Interviewer: The target is a VRR-NUC domain-containing protein from Bacteroidota.

Target sequence: MKNNPSEIQLQASVFQKLWNEYPETRYSFFAVPNGGTRNPIEAMQLKASGLVPGVADTILLWNGKAYAAEFKTLKGKLRDAQIKFREQCERQNIPYVVIRTEEQFWEWILPIIDQRNQISA

Starting minibinder sequence: MKIKEETRQELISLTGKLYKLLKEFPDANPSLIDQSEKTLKALKANKNAYKAVQALAEMLAYGDEEYDDEINELSDKIENIQEELEAEEAASQ

Predicted structure:
């Protein structure tokens, strides 16, 4: 799966800030490798090793739950493979979000990781 | 595996359009252009078509190139058809 350069920049920016400012999330929030290739042999190897087109750009594992986040430009559309992955998330009751700005990222992740919003029971 | 005639004709149309657009696209992956041509020929001859479509779909799905919306739409359609063909092959075994 290929990522737009501005999507990569957004993802990198929020990852760096999360890693530095919220160390409790380290190793819980991570990118899903999605590098592509122009080489047909390498493409076959990626498929054989289990890389699935359309899976979300990042996964958050938090308090026994998984959350998927896809990064897009403001105008970016989901490719069909990404829609299929989202549909699978829905079937499995895995939250899925499309993040288009840094503000959207923080609006999404802070309620999840904020201990004040957790049900203590 | 044999591809149903209706599906084969659809793939001929999609692959032909893809091949034409890729040849016109700046800096398109030469291996993808080559595979598109090979796949179109295999589809028309109805010989080794499934393997050719599989190879094309793999290159489309795992490539690192940024193409335009028109090429991406054709790519998605071909990949979707290949996924259905894989399910049919698995069900027949």
């Amino acid at each position: 799966m290929k990522n737009n350069p501005s999507e990569i920049q957004l993802q990198a920016s929020v990852f760096q800030k999360l890693w530095n400012e919220y160390p409790e999330t380290r190793y819980s929030f991570f990118a899903v490798p999605n590098g592509g290739t122009r080489n047909p042999i390498e493409a076959m190897q990626l498929k054989a090793s289990g890389l699935v087109p359309g899976v979300a750009d990042t996964i958050l594992l938090w308090n026994g739950k998984a959350y998927a986040a896809e990064f897009k430009t403001l105008k970016g559309k989901l490719r069909d493979a990404q829609i299929k992955f989202r549909e699978q998330c829905e079937r499995q009751n895995i939250p899925y979000v499309v993040i288009r700005t840094e503000e959207q990222f923080w609006e999404w992740i802070l309620p999840i990781i904020d201990q004040r919003n957790q049900i203590s029971a | 595996m044999k591809i149903k005639e209706e599906t084969r004709q659809e793939l001929i149309s999609l692959t032909g359009k893809l091949y034409k657009l890729l040849k016109e696209f700046p800096d398109a992956n030469p291996s993808l252009i080559d595979q598109s041509e090979k796949t179109l020929k295999a589809l028309k001859a109805n010989k080794n078509a499934y393997k050719a479509v599989q190879a094309l779909a793999e290159m489309l799905a795992y490539g690192d190139e940024e193409y335009d919306d028109e090429i991406n739409e054709l790519s998605d359609k071909i990949e979707n058809i290949q996924e259905e063909l894989e399910a049919e092959e698995a069900a027949s075994q």

Designer: Every structure and outcome here is predicted by computation, and none is measured.

Interviewer: Should mutating the binder's aspartate 64 to glutamate be considered a downgrade from the starting design?

Designer: No, it is a predicted upgrade, and this variant becomes the parent. In its loop, Asp64 rests against the target's Gly36 and Thr37. The longer glutamate keeps those contacts, reaches Arg38 and adds a backbone hydrogen bond with Thr37, which suggests a better-seated loop.

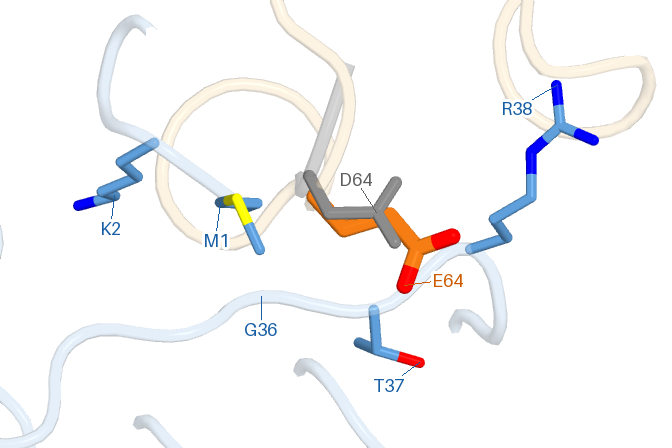
Aspartate 64 to glutamate beside the target's Gly36, Thr37 and Arg38, with the old side chain gray, the new one orange and target residues blue. Dashes in these pictures mark polar contacts in a single prediction; a bond that most other predictions lack is treated as absent in the text.

Interviewer: Would glutamate 79 to tryptophan make the binder better?

Designer: Probably not; it looks unchanged, so the parent stays. The binder's Glu79, in helix 4, only grazes the target's Arg79, whereas the big indole ring lies against Lys47 and Pro53. That gain may be offset elsewhere, since hydrogen bonds disappear from the binder's Asp27 and Ala28 to the target's Arg38, and from Asn72 to the target's Arg79.

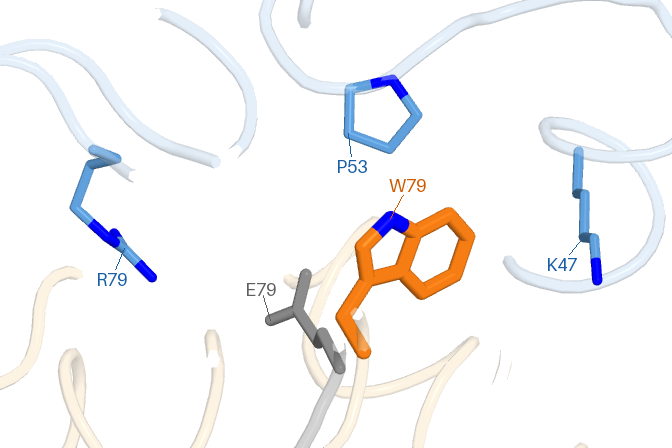
Glutamate 79 to tryptophan, with the target's Lys47, Pro53 and Arg79.

Interviewer: What's the verdict on glutamate 66 to glycine?

Designer: Neutral, with predicted binding about the same, and it isn't kept. This loop glutamate just brushes the target's Lys2, Asn3 and Asn4, and glycine makes no lasting contact. Its neighbours rearrange, with the binder's Glu64 trading the target's Thr37 for a salt bridge to Arg38. In this parent, the side chain at 66 seems to contribute little.

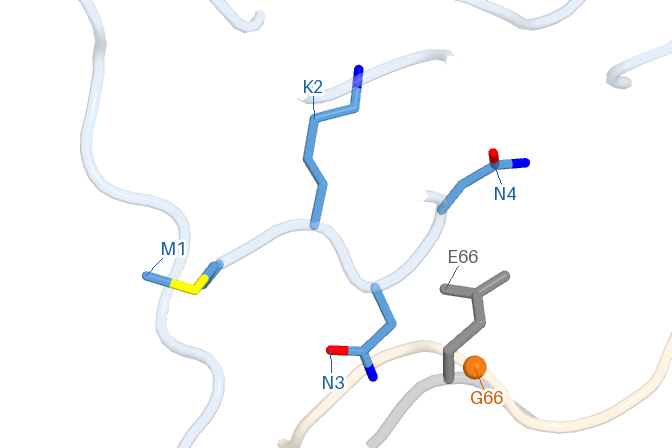
Glutamate 66 to glycine, near the target's Lys2, Asn3 and Asn4.

Interviewer: Sort glutamate 64 to serine into one of three bins: stronger binder, weaker binder or no change.

Designer: No change is predicted, and Glu64 stays. Serine gives up the target's Arg38 but still touches Gly36 and Thr37 and retains the backbone hydrogen bond with Thr37. So neither the negative charge nor the reach to Arg38 appears necessary here.

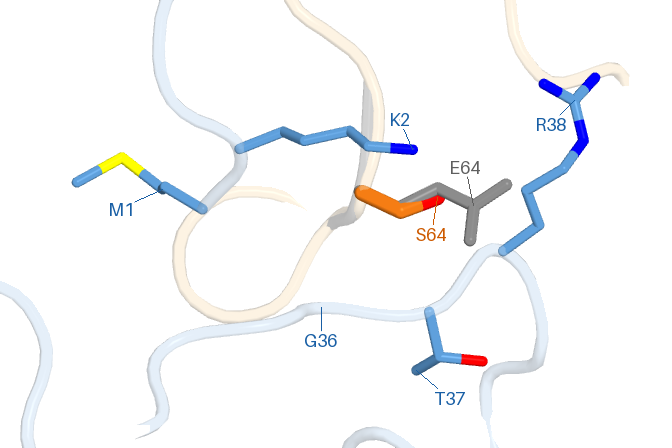
Glutamate 64 to serine, with the target's Gly36, Thr37 and Arg38.

Interviewer: Is glutamate 64 to proline harmful or helpful to the complex?

Designer: Helpful in the prediction, and this is the new parent. Proline still sits against the target's Gly36, Thr37 and Arg38, though the backbone hydrogen bond with Thr37 goes. The binder's Glu66 takes over the Arg38 salt bridge from Glu65, and Ala28 loses its hydrogen bond to that arginine. Proline's ring restricts the backbone, so it may hold the loop in a shape that suits the target.

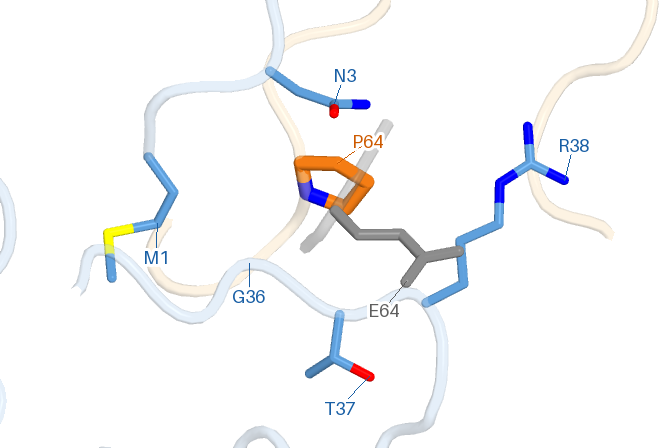
Proline replacing glutamate 64 against the target's Gly36, Thr37 and Arg38.

Interviewer: What would you expect aspartate 76 to serine to do to binding strength, if anything?

Designer: Probably weaken it greatly, so we keep the aspartate. From helix 4, Asp76 forms a salt bridge with the target's Arg79 and a hydrogen bond to the backbone of Asp80. Serine merely touches Asp80. It removes the close approach of like charges there, but that relief is apparently worth much less than the lost bonds.

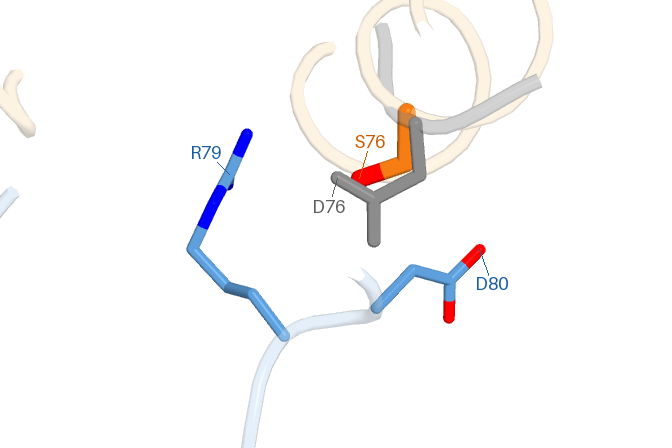
Aspartate 76 to serine, facing the target's Arg79 and Asp80.

Interviewer: Is tyrosine 62 to phenylalanine a downgrade from the parent?

Designer: Yes, a predicted downgrade, and it is dropped. Tyr62, in helix 3, nestles among the target's Ala43, Leu46, Lys47, Leu51 and Pro53, and hydrogen bonds to the Leu51 backbone. Phenylalanine keeps most of that packing and gains contact with Gly35 and Gly36, but loses Leu46 and the bond to Leu51. The missing hydroxyl probably helps fix the ring in place.

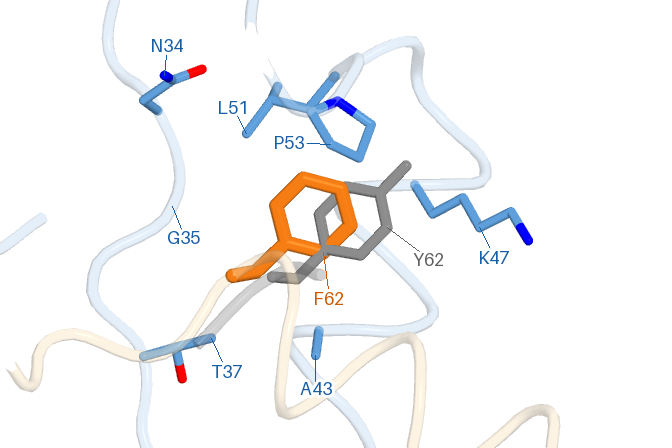
Tyrosine 62 to phenylalanine among the target's Ala43, Lys47, Leu51 and Pro53.

Interviewer: Would glutamate 58 to proline improve the binder?

Designer: Probably not; it looks worse, and the parent stands. Glu58, also in helix 3, lies against the target's Met44 and Lys47. Proline touches Ala43 and Met44 but leaves Lys47. Removing a negative charge near that lysine may be the cost, and proline also tends to disturb helices.

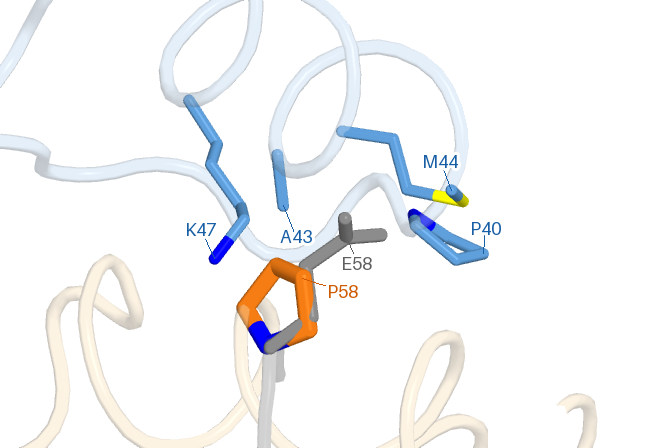
Glutamate 58 to proline, with the target's Ala43, Met44 and Lys47.

Interviewer: What's the verdict on glutamate 65 to isoleucine?

Designer: Strongly unfavourable, with much weaker predicted binding, so it isn't adopted. In this parent, the loop's Glu65 touches the target's Asn3 and forms a salt bridge with Arg79. Isoleucine does neither and leans on Arg38 instead. The binder's Asp27, Ser31 and Glu58 also lose contacts, suggesting that the charge pair helps position the whole binder.

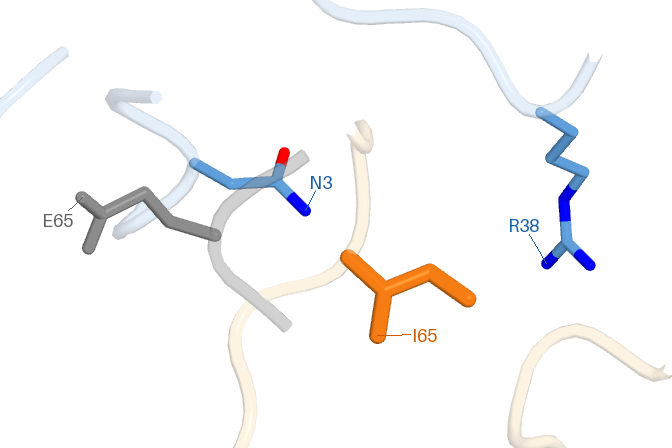
Glutamate 65 to isoleucine near the target's Asn3 and Arg38, with the old binder laid onto the new pose.

Interviewer: Which bin does aspartate 76 to isoleucine go in: stronger, weaker or no change?

Designer: Much weaker, by prediction, and Asp76 stays. The variant has no reliable placement on the target, so I can't describe its contacts. An isoleucine side chain can neither pair with the target's Arg79 nor hydrogen bond to the Asp80 backbone. Together with the serine result, that points to a need for the carboxylate.

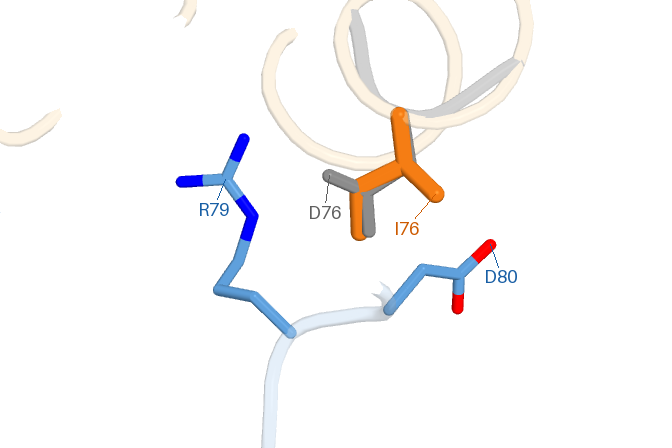
Aspartate 76 to isoleucine by the target's Arg79 and Asp80, with the variant laid onto the parent's pose.

Interviewer: Does glutamate 65 to threonine harm or help the complex?

Designer: It is predicted to do serious harm, so the parent is unchanged. Threonine touches the target's Met1 and hydrogen bonds to the backbones of Met1 and Asn3, but the Arg79 salt bridge is gone. Like isoleucine, it is uncharged and branched near the backbone, and its new hydrogen bonds seem a poor substitute for glutamate's reach and charge.

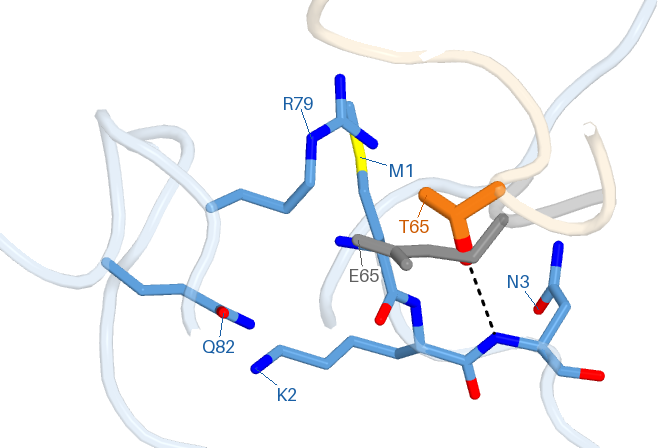
Glutamate 65 to threonine, with the target's Met1, Asn3 and Arg79.

Interviewer: What do you expect proline 64 to lysine to do to binding?

Designer: Probably weaken it, so proline remains. Lysine touches the same target residues, Gly36, Thr37 and Arg38, and restores the backbone hydrogen bond with Thr37. However, the Arg38 salt bridge passes from the binder's Glu66 back to Glu65, and Ala61 leaves the target's Pro53. This fits the idea that proline helps through loop shape, though a positive charge near Arg38 could also hurt.

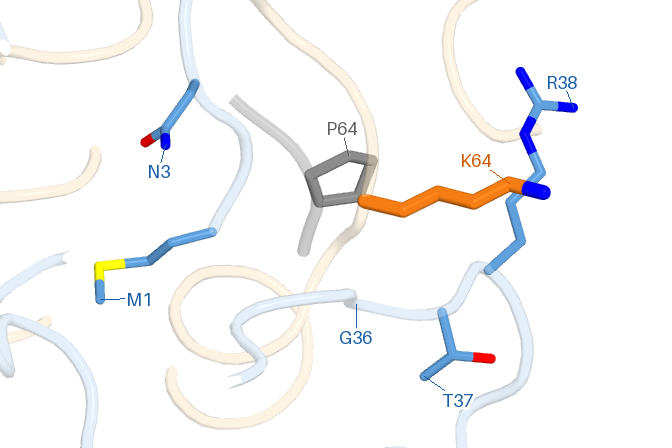
Lysine replacing proline 64 beside the target's Gly36, Thr37 and Arg38.

Interviewer: Should glutamate 58 to tyrosine count as a downgrade?

Designer: Yes, the prediction makes it a downgrade, and we leave it out. Tyrosine touches the target's Met44 and Lys47 just as glutamate does, so local contacts don't explain the result. Further away, the binder gains salt bridges through Glu65 and Glu79, while Asp27 and Asn29 lose hydrogen bonds to the target's Arg38 and Ser31 leaves Pro40. Both replacements at 58 remove an acid near Lys47, which may be their common problem.

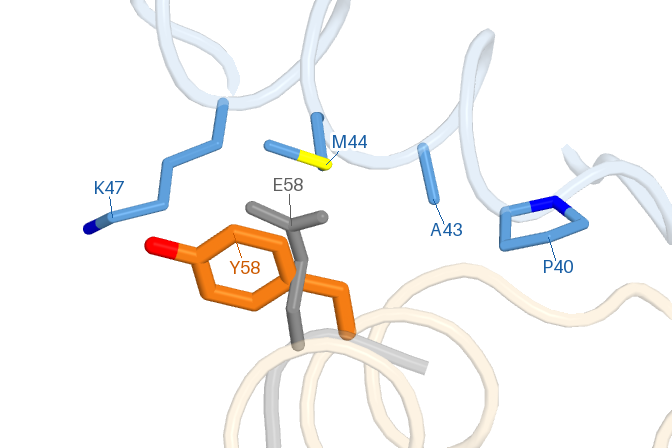
Glutamate 58 to tyrosine, against the target's Met44 and Lys47.

Interviewer: Would glutamate 86 to glycine make the binder better?

Designer: Probably not; it looks about the same, and the parent stays. Glu86, late in helix 4, forms a salt bridge with the target's Lys47, while glycine has no persistent contact. That bridge seems dispensable, perhaps because water competes well for exposed charges.

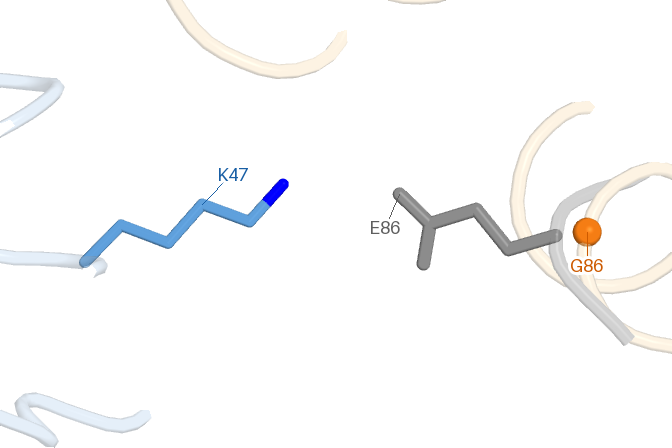
Glutamate 86 to glycine, with the target's Lys47.

Interviewer: And the verdict on glutamate 83 to glutamine?

Designer: Unfavourable, with weaker predicted binding, so it isn't carried forward. Glu83, in helix 4, forms a salt bridge with the target's Lys84, and the similarly sized but neutral glutamine makes only a hydrogen bond. Charge therefore seems to matter here, although the binder also loses the hydrogen bonds from Asp27 and Asn29 to the target's Arg38, and Ser31's contact with Pro40.

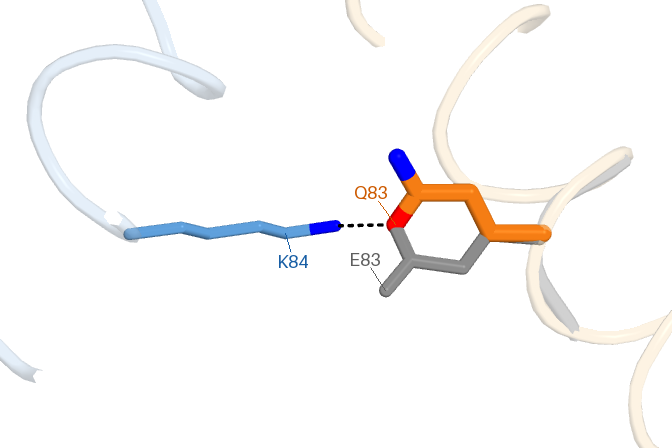
Glutamate 83 to glutamine, facing the target's Lys84.

Interviewer: Sort glutamate 86 to aspartate: stronger binder, weaker binder or no change?

Designer: Essentially no predicted change, and Glu86 stays. The shorter aspartate keeps the charge but has no stable contact with the target's Lys47. As with glycine, losing this salt bridge appears to cost little.

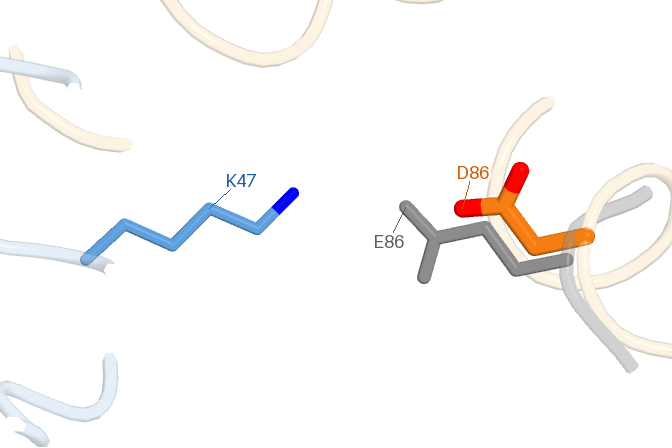
Glutamate 86 to aspartate, with the target's Lys47.

Interviewer: Is tyrosine 62 to threonine harmful or helpful?

Designer: Very harmful in the prediction, and it is set aside. Threonine adds hydrogen bonds with the target's Gly36 and Thr37 and still touches Ala43 and Leu51. But it loses Leu46, Lys47, Pro53 and the hydrogen bond to the Leu51 backbone. Since phenylalanine costs less, the aromatic ring probably matters in its own right, covering a surface that threonine is too small to span.

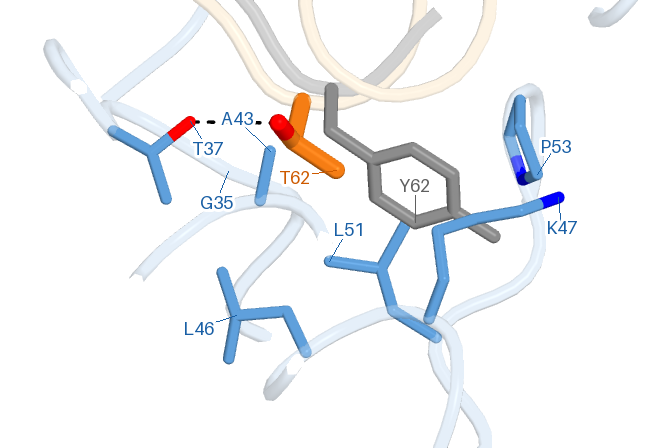
Tyrosine 62 to threonine, with the target's Thr37, Ala43, Leu46, Lys47, Leu51 and Pro53.

Interviewer: Which design is best overall?

Designer: The starting binder with a single net mutation, aspartate 64 to proline, reached by way of glutamate. It is predicted to bind better than the start, and its interface is modelled with confidence.

Final sequence: MKIKEETRQELISLTGKLYKLLKEFPDANPSLIDQSEKTLKALKANKNAYKAVQALAEMLAYGPEEYDDEINELSDKIENIQEELEAEEAASQ

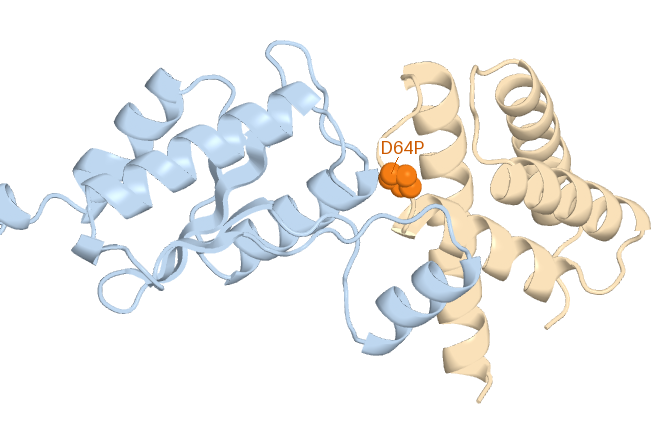
The whole final complex, with the target pale blue, the binder pale orange and the changed side chain, Pro64, as orange spheres.

Interviewer: What does this target want from a binder?

Designer: The predictions favor an aromatic anchor supported by well-placed acids. The binder's Tyr62 supplies a ring for the target's patch around Leu46, Leu51 and Pro53, and a hydroxyl for the Leu51 backbone. Asp76 and Glu65 both pair with the target's Arg79, and every replacement tried for either brings a large predicted loss. Glutamate is also favored at 83, opposite the target's Lys84, and at 58, beside Lys47. At 64, proline does best, probably by shaping the loop against the target's Gly36 to Arg38.

They argue against neutralizing those acids, shrinking the tyrosine or removing its hydroxyl, and putting lysine at 64. The binder's position 86 looks tolerant. So do 66 and 79, but only as tried before Pro64, after which Glu66 pairs with the target's Arg38. Gaining contacts is not enough on its own: the predictions favor keeping the tyrosine seated and the target's Arg79 paired.